# A Minibinder at the Surface of Francisella Cysteine Dioxygenase

Target, cysteine dioxygenase from Francisella: MSNKLKMIKEHCKSNQYDLKVLIKQIISLIDDDLLNLCCNDSVKYTRTSLYNDSLIEVLLLRWPPASRSYIHDHDLQECYVSLIQGRLTNVLYGFNRDEFAALSESEVKRGYIYEAKDTEIHSIQNRGLETAYSLHIYSKPVKKCKIYSKNGEYEIKELSYDEIL

Starting design, a helical minibinder of 70 residues: MKYLTLAELKVIYMLMKDDYEGDENAEKIKKFDKENNGKVTIEEFEKYLKDKIKGDIKKTFEDAYKKVVQ

Predicted complex (target, then binder):
């Protein structure tokens, strides 16, 4: 285990009560060696677990060009996201006069910690030409979420990791 | 004649398709790179899209194109 990964795990164990502070503490510890440990043989985004216990889940996501997440919610849990490398677009969805639609788009800015609201439905997309990486912290491991189709119908999907460090 | 790189085409296709699965369609797009130079004409790409995208292909393509190239 690298020294940086060890330091990340120590921060996670000691600061599980304020996830906004925790993500700020570990952003600078994400180096190229850690990014290279992400699964890189997929055209879809991948989820690498850096730390997981009963209280929190810390993930590093790798986004090849033209990859996107499903349109999904977070089961009313806290979620903090930080862009580590590259460019990502966050698309918020919801119902407008009973029609499910994309309501807004914004770039995920480097240096900004995005806090997902507990009712948010969104998709993260890499519209850039380079691979992107993002750091995600959840209050409680997200094992299932609603995956929405463009018409607003949904199914419940169980999430898994591509790598566990 | 206007060209798109394979990387640009992948992003445009992702934006245009409702149920994109990514990897299979990316391989299919490569076959339109007849000169093996990493480029495909817009006309060739539009022909590929006719069976994949519902509605007004031209408008949908133009909306996606602006987000990627501009």
């Amino acid at each position: 285990m690298s020294n940086k990964l060890k330091m990340i795990k120590e921060h996670c164990k000691s600061n599980q009560y304020d996830l906004k502070v925790l993500i700020k503490q570990i952003i600078s510890l994400i180096d190229d060696d850690l990014l290279n440990l992400c699964c890189n043989d997929s055209v879809k985004y991948t989820r690498t677990s850096l730390y997981n216990d009963s209280l929190i889940e810390v993930l590093l996501l790798r986004w090849p060009p033209a990859s996107r997440s499903y349109i999904h919610d977070h089961d009313l849990q806290e979620c903090y996201v930080s862009l580590i490398q590259g460019r990502l677009t966050n698309v918020l969805y919801g119902f407008n006069r009973d029609e499910f639609a994309a309501l807004s788009e914004s770039e995920v800015k480097r240096g900004y910690i995005y806090e997902a609201k507990d009712t948010e439905i969104h998709s993260i997309q890499n519209r850039g030409l380079e691979t992107a990486y993002s750091l995600h912290i959840y209050s409680k491991p997200v094992k299932k979420c609603k995956i929405y189709s463009k018409n607003g119908e949904y199914e419940i999907k169980e999430l898994s990791y591509d790598e566990i460090l | 004649m206007k060209y798109l790189t394979l990387a640009e085409l992948k992003v445009i296709y992702m934006l245009m398709k409702d149920d994109y699965e990514g990897d299979e369609n990316a391989e299919k797009i490569k076959k339109f790179d007849k000169e093996n130079n990493g480029k495909v004409t817009i006309e060739e790409f539009e022909k590929y899209l006719k069976d994949k995208i519902k509605g007004d292909i031209k408008k949908t393509f133009e909306d996606a194109y602006k987000k990627v190239v501009q």

The site consisted mainly of target loops, where Val43, Ala66 and Leu129 offered nonpolar surface among the basic side chains of Lys44, Arg68, Arg127 and Lys150. The binder's first helix lay across it, with Glu8, Val11, Met14 and Leu15 facing the target. In the following loop, binder Asp18 and Glu21 formed salt bridges with target Lys150 and Lys44, respectively.

All structures and binding outcomes here were computed, and none was tested by experiment. Each mutant was made from the best design up to that point, called the working design, and compared with it.

## The first helix and the loop beyond it

The M14S/K67E mutant was predicted to bind the target worse. Binder Met14 had rested against target Ala66, Ser67 and Arg68, while binder Lys67, in the fourth helix, had paired with target Glu105. The mutant could not be placed reliably on the target. Serine would give up most of methionine's nonpolar surface, a plausible cost, although this pair alone could not assign the loss to either edit.

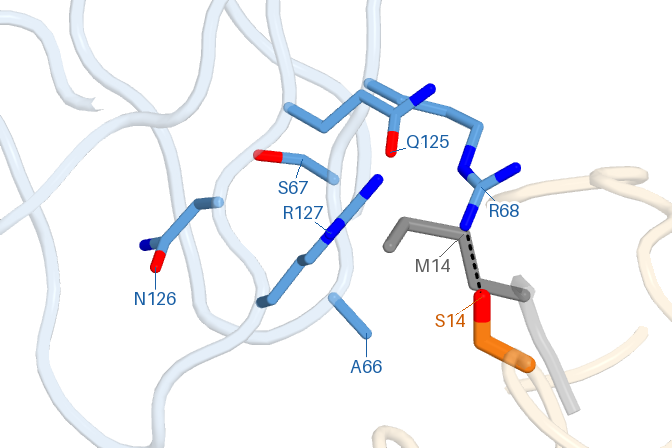
The M14S edit near target Ala66, Ser67, Arg68 and Arg127, with the old side chain gray, the new one orange and target residues blue. Dashes in these pictures mark polar contacts in a single prediction; the text goes by what most predictions agree on, which may be fewer bonds.

G22H likely made the binder neither tighter nor looser. Binder Gly22, at the start of the second helix, had only grazed target Val43. Histidine reached target Arg68 and lay against it, and binder Asp19 gained a backbone hydrogen bond to the same arginine. The added contacts brought no clear advantage, and the working design kept its glycine.

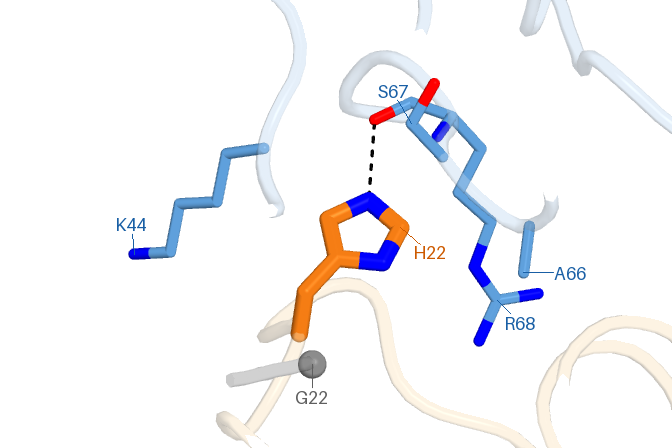
The G22H edit with target Lys44, Ala66, Ser67 and Arg68.

The predicted effect of M16Y on binding was a reduction. Binder Met16, in the first helix, had no lasting contact with the target, and the mutant gave no trustworthy complex, so contacts did not explain the result. A rigid aromatic ring may have fitted the binder's own fold less well than flexible methionine.

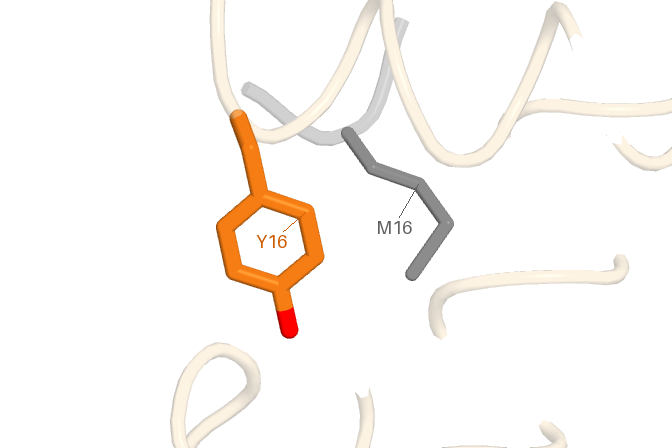
The M16Y edit laid onto the earlier design's pose, with no target residue near enough to draw.

The A7M/Y20E mutant bound about as well as the working design in the prediction. Binder Ala7 had scarcely reached target Leu129, whereas methionine settled against both that residue and Pro65. Binder position 20 stayed at the fringe, with glutamate brushing target Arg68 and Tyr70. Arg68 also gained a salt bridge with binder Asp23 and exchanged a backbone hydrogen bond with binder Lys17 for one with Asp19. Neither edit was kept.

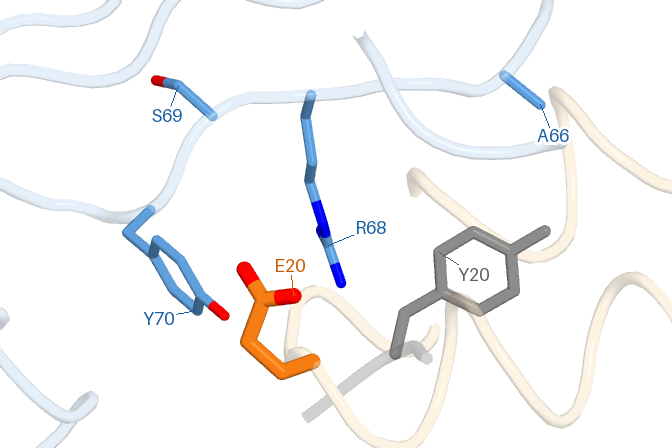
The Y20E edit beside target Ala66, Arg68, Ser69 and Tyr70.

## The side chains around target Arg127

K67E alone left the expected strength of binding about the same and was not retained. Binder Lys67 had been attracted to target Glu105 but lay near the like charge of target Arg127. Glutamate paired with Arg127 instead, apparently an even trade, while binder Met14 shifted from target Ser67 toward Arg127. This result pointed to M14S as the likelier cause of the loss in M14S/K67E.

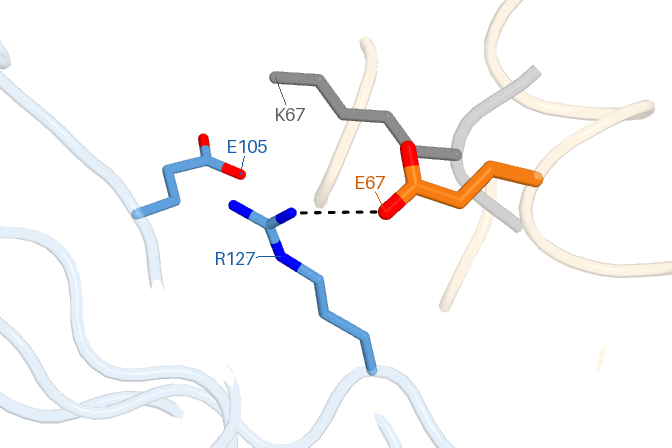
The K67E edit with target Glu105 and Arg127.

The computed effect of V11L/L15W was weaker binding. Binder Val11 had fitted against target Ala66 and Arg127, and binder Leu15, a helical turn along, had also leaned on Arg127. With both side chains enlarged, no dependable arrangement emerged. The extra bulk may have held the helix away from the target, though either edit could have been responsible.

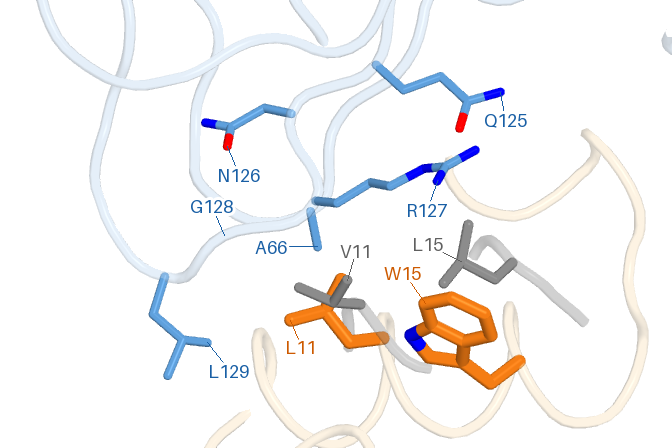
The V11L/L15W edits near target Ala66, Gln125, Arg127 and Leu129.

The V11Y mutant was predicted to bind less well. Here binder position 11 alone was changed, and the contacts of valine with target Ala66 and Arg127 gave way to an uncertain placement. A helix lying close to its partner leaves little room for a large ring, so crowding was a reasonable inference.

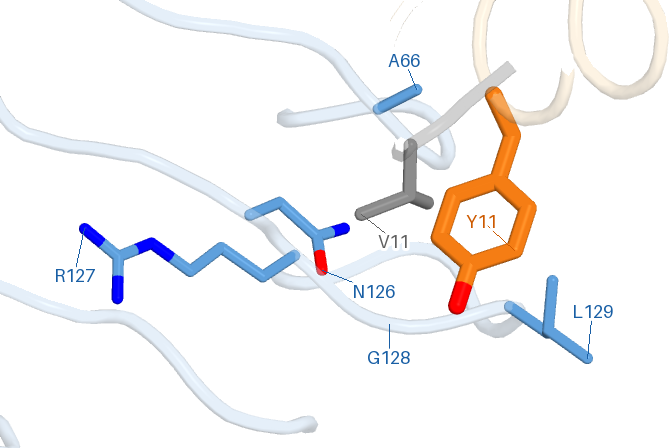
The V11Y edit with target Ala66 and the stretch from Asn126 to Leu129.

## The binder loop and target Arg68 and Lys150

Y20D/G22H likely made a tighter binder, and this mutant became the working design. Binder Tyr20 had only skimmed target Ala66 and Arg68, but aspartate lay against target Ser149 and hydrogen-bonded to the backbone of Lys150. Binder His22 rested on target Arg68 and hydrogen-bonded to the backbone of Ala66.

The binder also shifted on the site. Its Val11 reached target Pro65, its Met14 left target Ser67 and Arg68 for Arg127, and its Asp18 gained a salt bridge with Arg68. Because G22H alone had been neutral, the gain seemed to require Asp20, by itself or together with the histidine. Aspartate's short carboxylate side chain is well suited to accepting a hydrogen bond from a backbone amide.

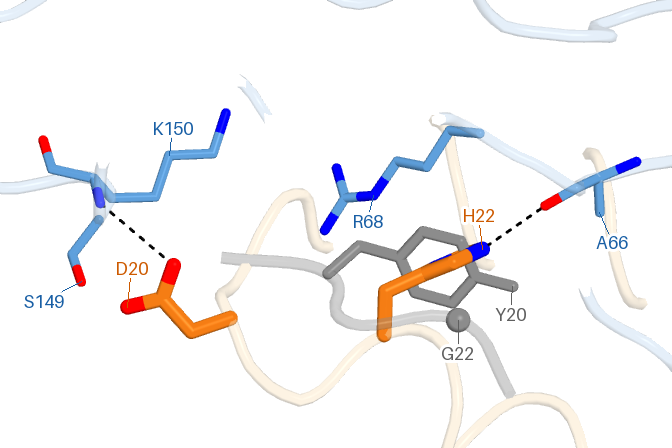
The Y20D/G22H edits with target Ala66, Arg68, Ser149 and Lys150, the old binder laid onto the new pose.

The modelled effect of L15R/D18H was a reduction in binding. Binder Leu15 had lain on target Arg127, and binder Asp18 had bridged target Arg68 and Lys150. The mutant's position could not be established, but both edits looked electrostatically unfavorable: one put a positive charge beside an arginine, and the other withdrew a negative charge from between basic residues.

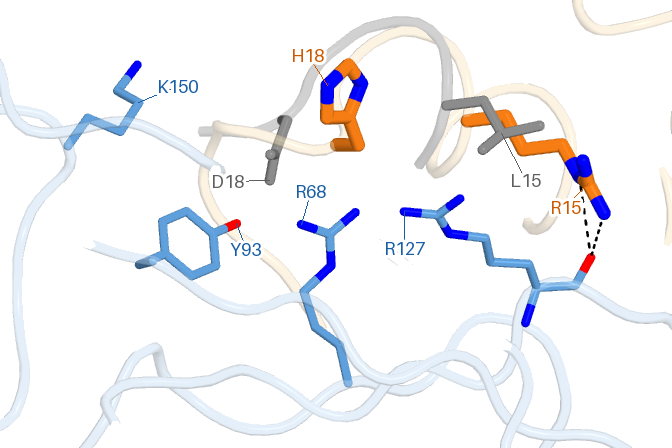
The L15R/D18H edits with target Arg68, Tyr93, Arg127 and Lys150.

## The contact face of the first helix and its loop

The V11W mutant was predicted to bind far worse. In the working design, binder Val11 nestled among target Pro65, Ala66 and Arg127, and with tryptophan there was no credible complex. Together with the tyrosine result, and consistent with the pair containing leucine, this suggested a space that accommodated valine and little more.

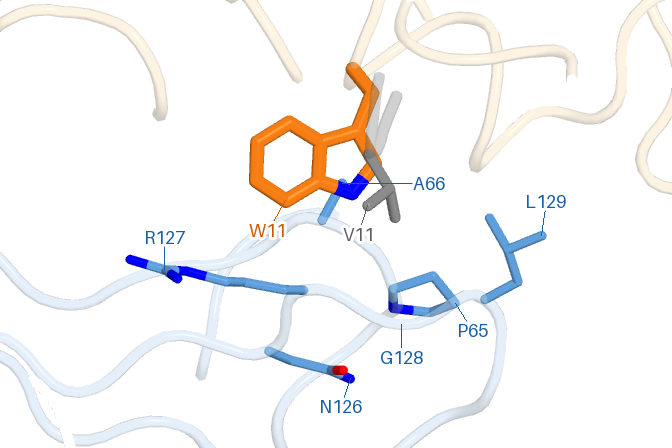
The V11W edit among target Pro65, Ala66, Arg127 and Leu129.

E8K/M14R likely made a much looser binder. Binder Glu8 had touched target Leu129, and binder Met14 had covered target Ala66 and Arg127. No reliable contacts could be read for their replacements. Both edits made the helix more positive opposite an already basic surface, and arginine also put a charged group into a largely nonpolar contact. Their separate costs remained unknown.

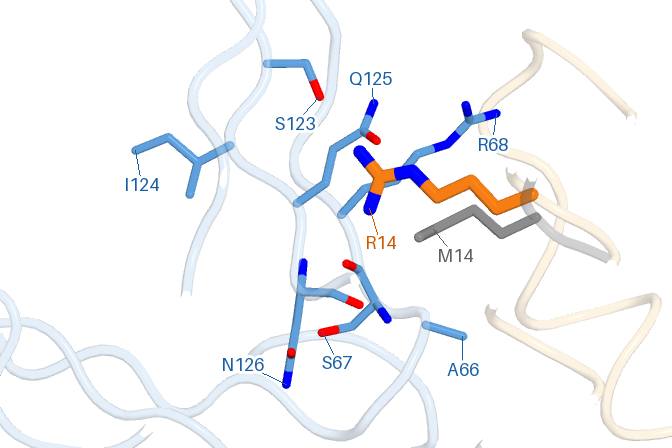
The M14R edit laid onto the earlier design's pose, near target Ala66, Ser67, Arg68 and Gln125.

The effect of M14S/D18Q on predicted binding was a large reduction. The mutant found no well-defined position on the target. Serine was presumably too short to replace binder Met14 against target Ala66 and Arg127. Glutamine can form hydrogen bonds but carries no charge, so it could not reproduce the salt bridges from binder Asp18 to target Arg68 and Lys150. Either loss, or both, could have mattered.

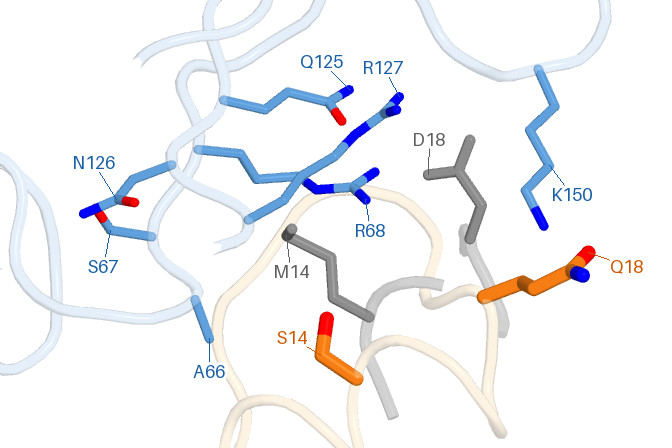
The M14S/D18Q edits near target Ala66, Arg68, Arg127 and Lys150.

The A7L/D20A mutant bound worse in the calculation. Binder Ala7 had touched target Pro65, and binder Asp20 had engaged target Ser149 and the backbone of Lys150. The new complex was too uncertain to interpret. Alanine cannot make a side-chain hydrogen bond, and position 7 had earlier tolerated methionine, so suspicion fell on D20A. That tolerance predated the binder's shift, however, and leucine could not be cleared.

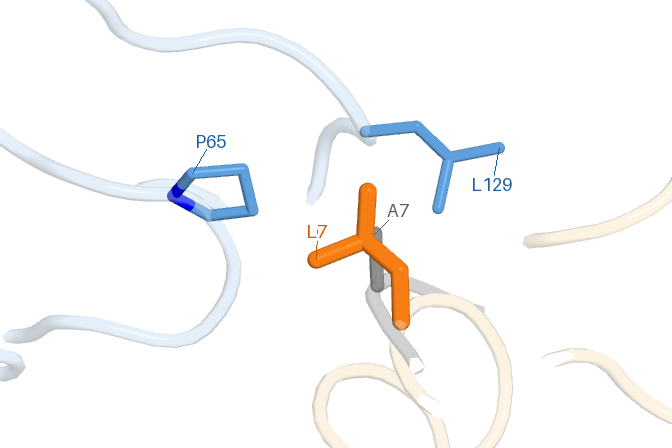
The A7L edit beside target Pro65 and Leu129.

M14L/D18K was expected to loosen binding greatly. Lysine reversed the charge at binder position 18, probably turning attraction to target Arg68 and Lys150 into repulsion. Leucine kept binder position 14 nonpolar, but its shorter, branched shape may have met target Ala66 and Arg127 less well. With no secure model of the complex and neither edit tried alone, both explanations stayed open.

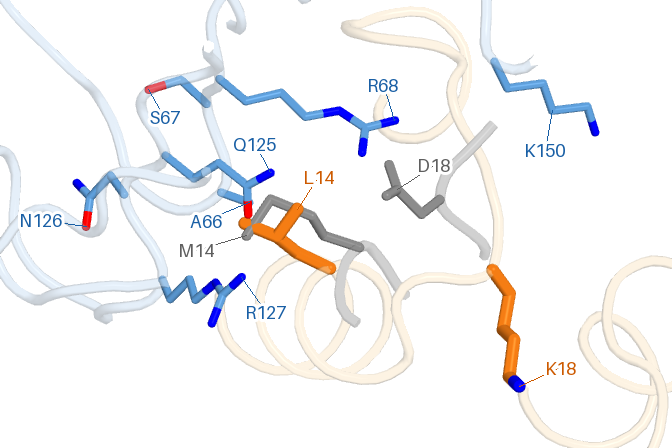
The M14L/D18K edits near target Ala66, Arg68, Arg127 and Lys150.

## The second helix and target Val43

The predicted effect of A26L on binding was a large improvement, and the edit joined Y20D/G22H in the working design. Binder Ala26 had made no consistent contact, whereas leucine reached both Val43 and Ala66, on separate target loops. Nearby, binder Lys10 hydrogen-bonded to the backbone of target Ser42, and binder Lys30 also formed a hydrogen bond with that serine.

The larger side chain probably filled a nonpolar gap and seated the second helix more fully. The benefit appeared to outweigh a new approach of like charges, between binder Glu27 and target Asp41.

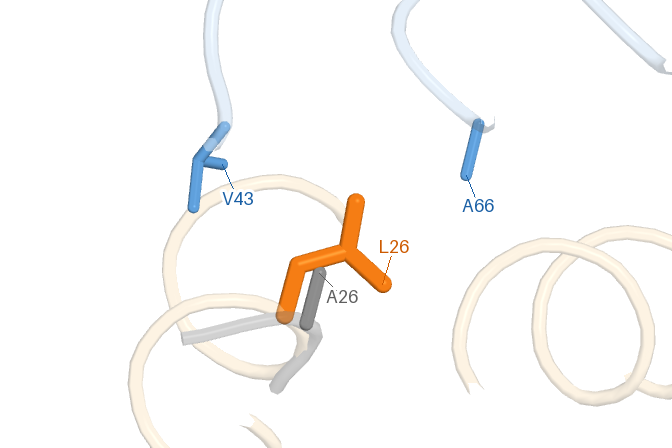
The A26L edit with target Val43 and Ala66.

## The rim of the site and the helix behind it

The E8N mutant was predicted to bind worse, and glutamate was retained. At binder position 8, both the old and new side chains rested on target Leu129, so the contacts did not account for the difference. Asparagine favors helices less than glutamate does and lacks its negative charge, either of which might have mattered.

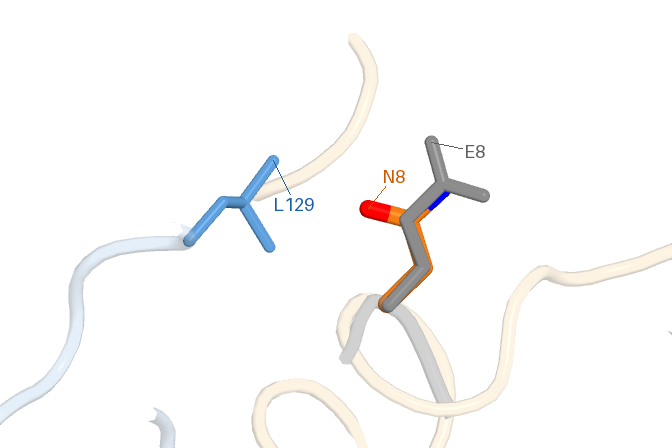
The E8N edit beside target Leu129.

I42K likely made a much tighter binder, and it was carried into the working design. Binder position 42 lay in the third helix, where neither isoleucine nor lysine kept contact with the target. The visible gain came elsewhere, in a hydrogen bond from binder Lys10 to the backbone of target Pro65. An indirect effect on the arrangement of the helices was possible, but the contacts left the size of the improvement unexplained.

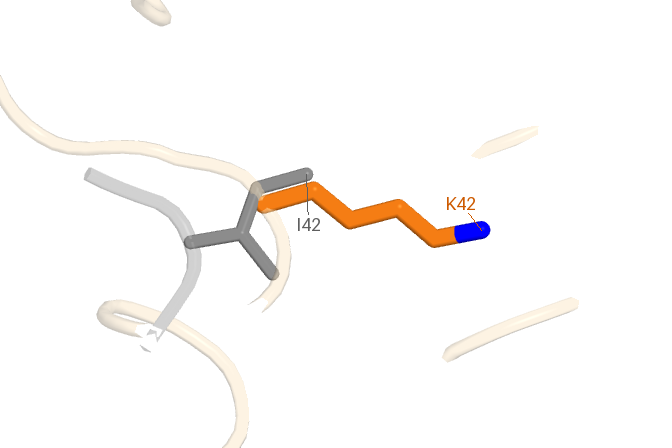
The I42K edit, with no target residue near enough to draw.

## The interface as a whole

The best design of the series carried Y20D/G22H/A26L/I42K. Its interface was modelled with confidence, and it was predicted to bind far better than the starting design.

Its sequence: MKYLTLAELKVIYMLMKDDDEHDENLEKIKKFDKENNGKVTKEEFEKYLKDKIKGDIKKTFEDAYKKVVQ

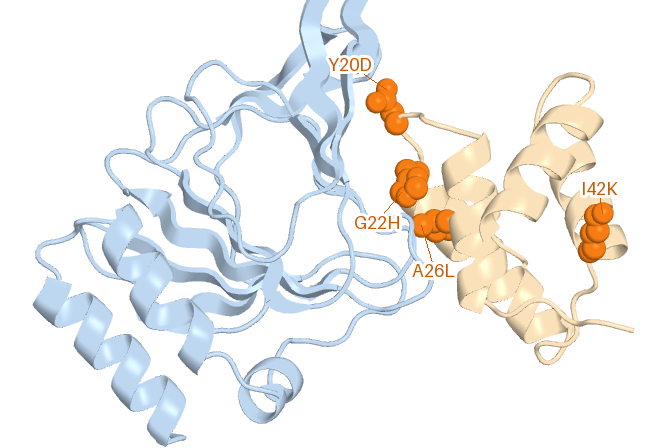
The whole final complex, with the target pale blue, the binder pale orange and the side chains that differ from the start as orange spheres.

The predictions favored a closely fitted nonpolar center around target Ala66. The binder supplied it with compact Val11 against target Pro65, Ala66, Arg127 and Leu129, flexible Met14 against target Ala66, Gln125 and Arg127, and Leu26 spanning target Val43 and Ala66. Single edits supported a small side chain at position 11 and a larger one at 26, whereas the case for methionine rested on paired edits.

Around that center, they favored acidic residues and hydrogen bonds to the target's backbone. Binder Asp18 paired with target Arg68 and Lys150 and hydrogen-bonded to Tyr93. Binder Asp20 engaged the target backbone at Lys150, binder His22 did so at Ala66, and binder Lys10 at Ser42 and Pro65. For reasons the contacts did not reveal, the binder also fared better with glutamate than asparagine at position 8, methionine than tyrosine at 16, and lysine than isoleucine at 42.

The clearest thing to avoid, by these predictions, was an aromatic ring at binder position 11. The paired edits also argued against a small polar or charged residue at 14, against losing the aspartate at 18 or 20, and against adding positive charge where the first helix and its loop faced the target's basic side chains.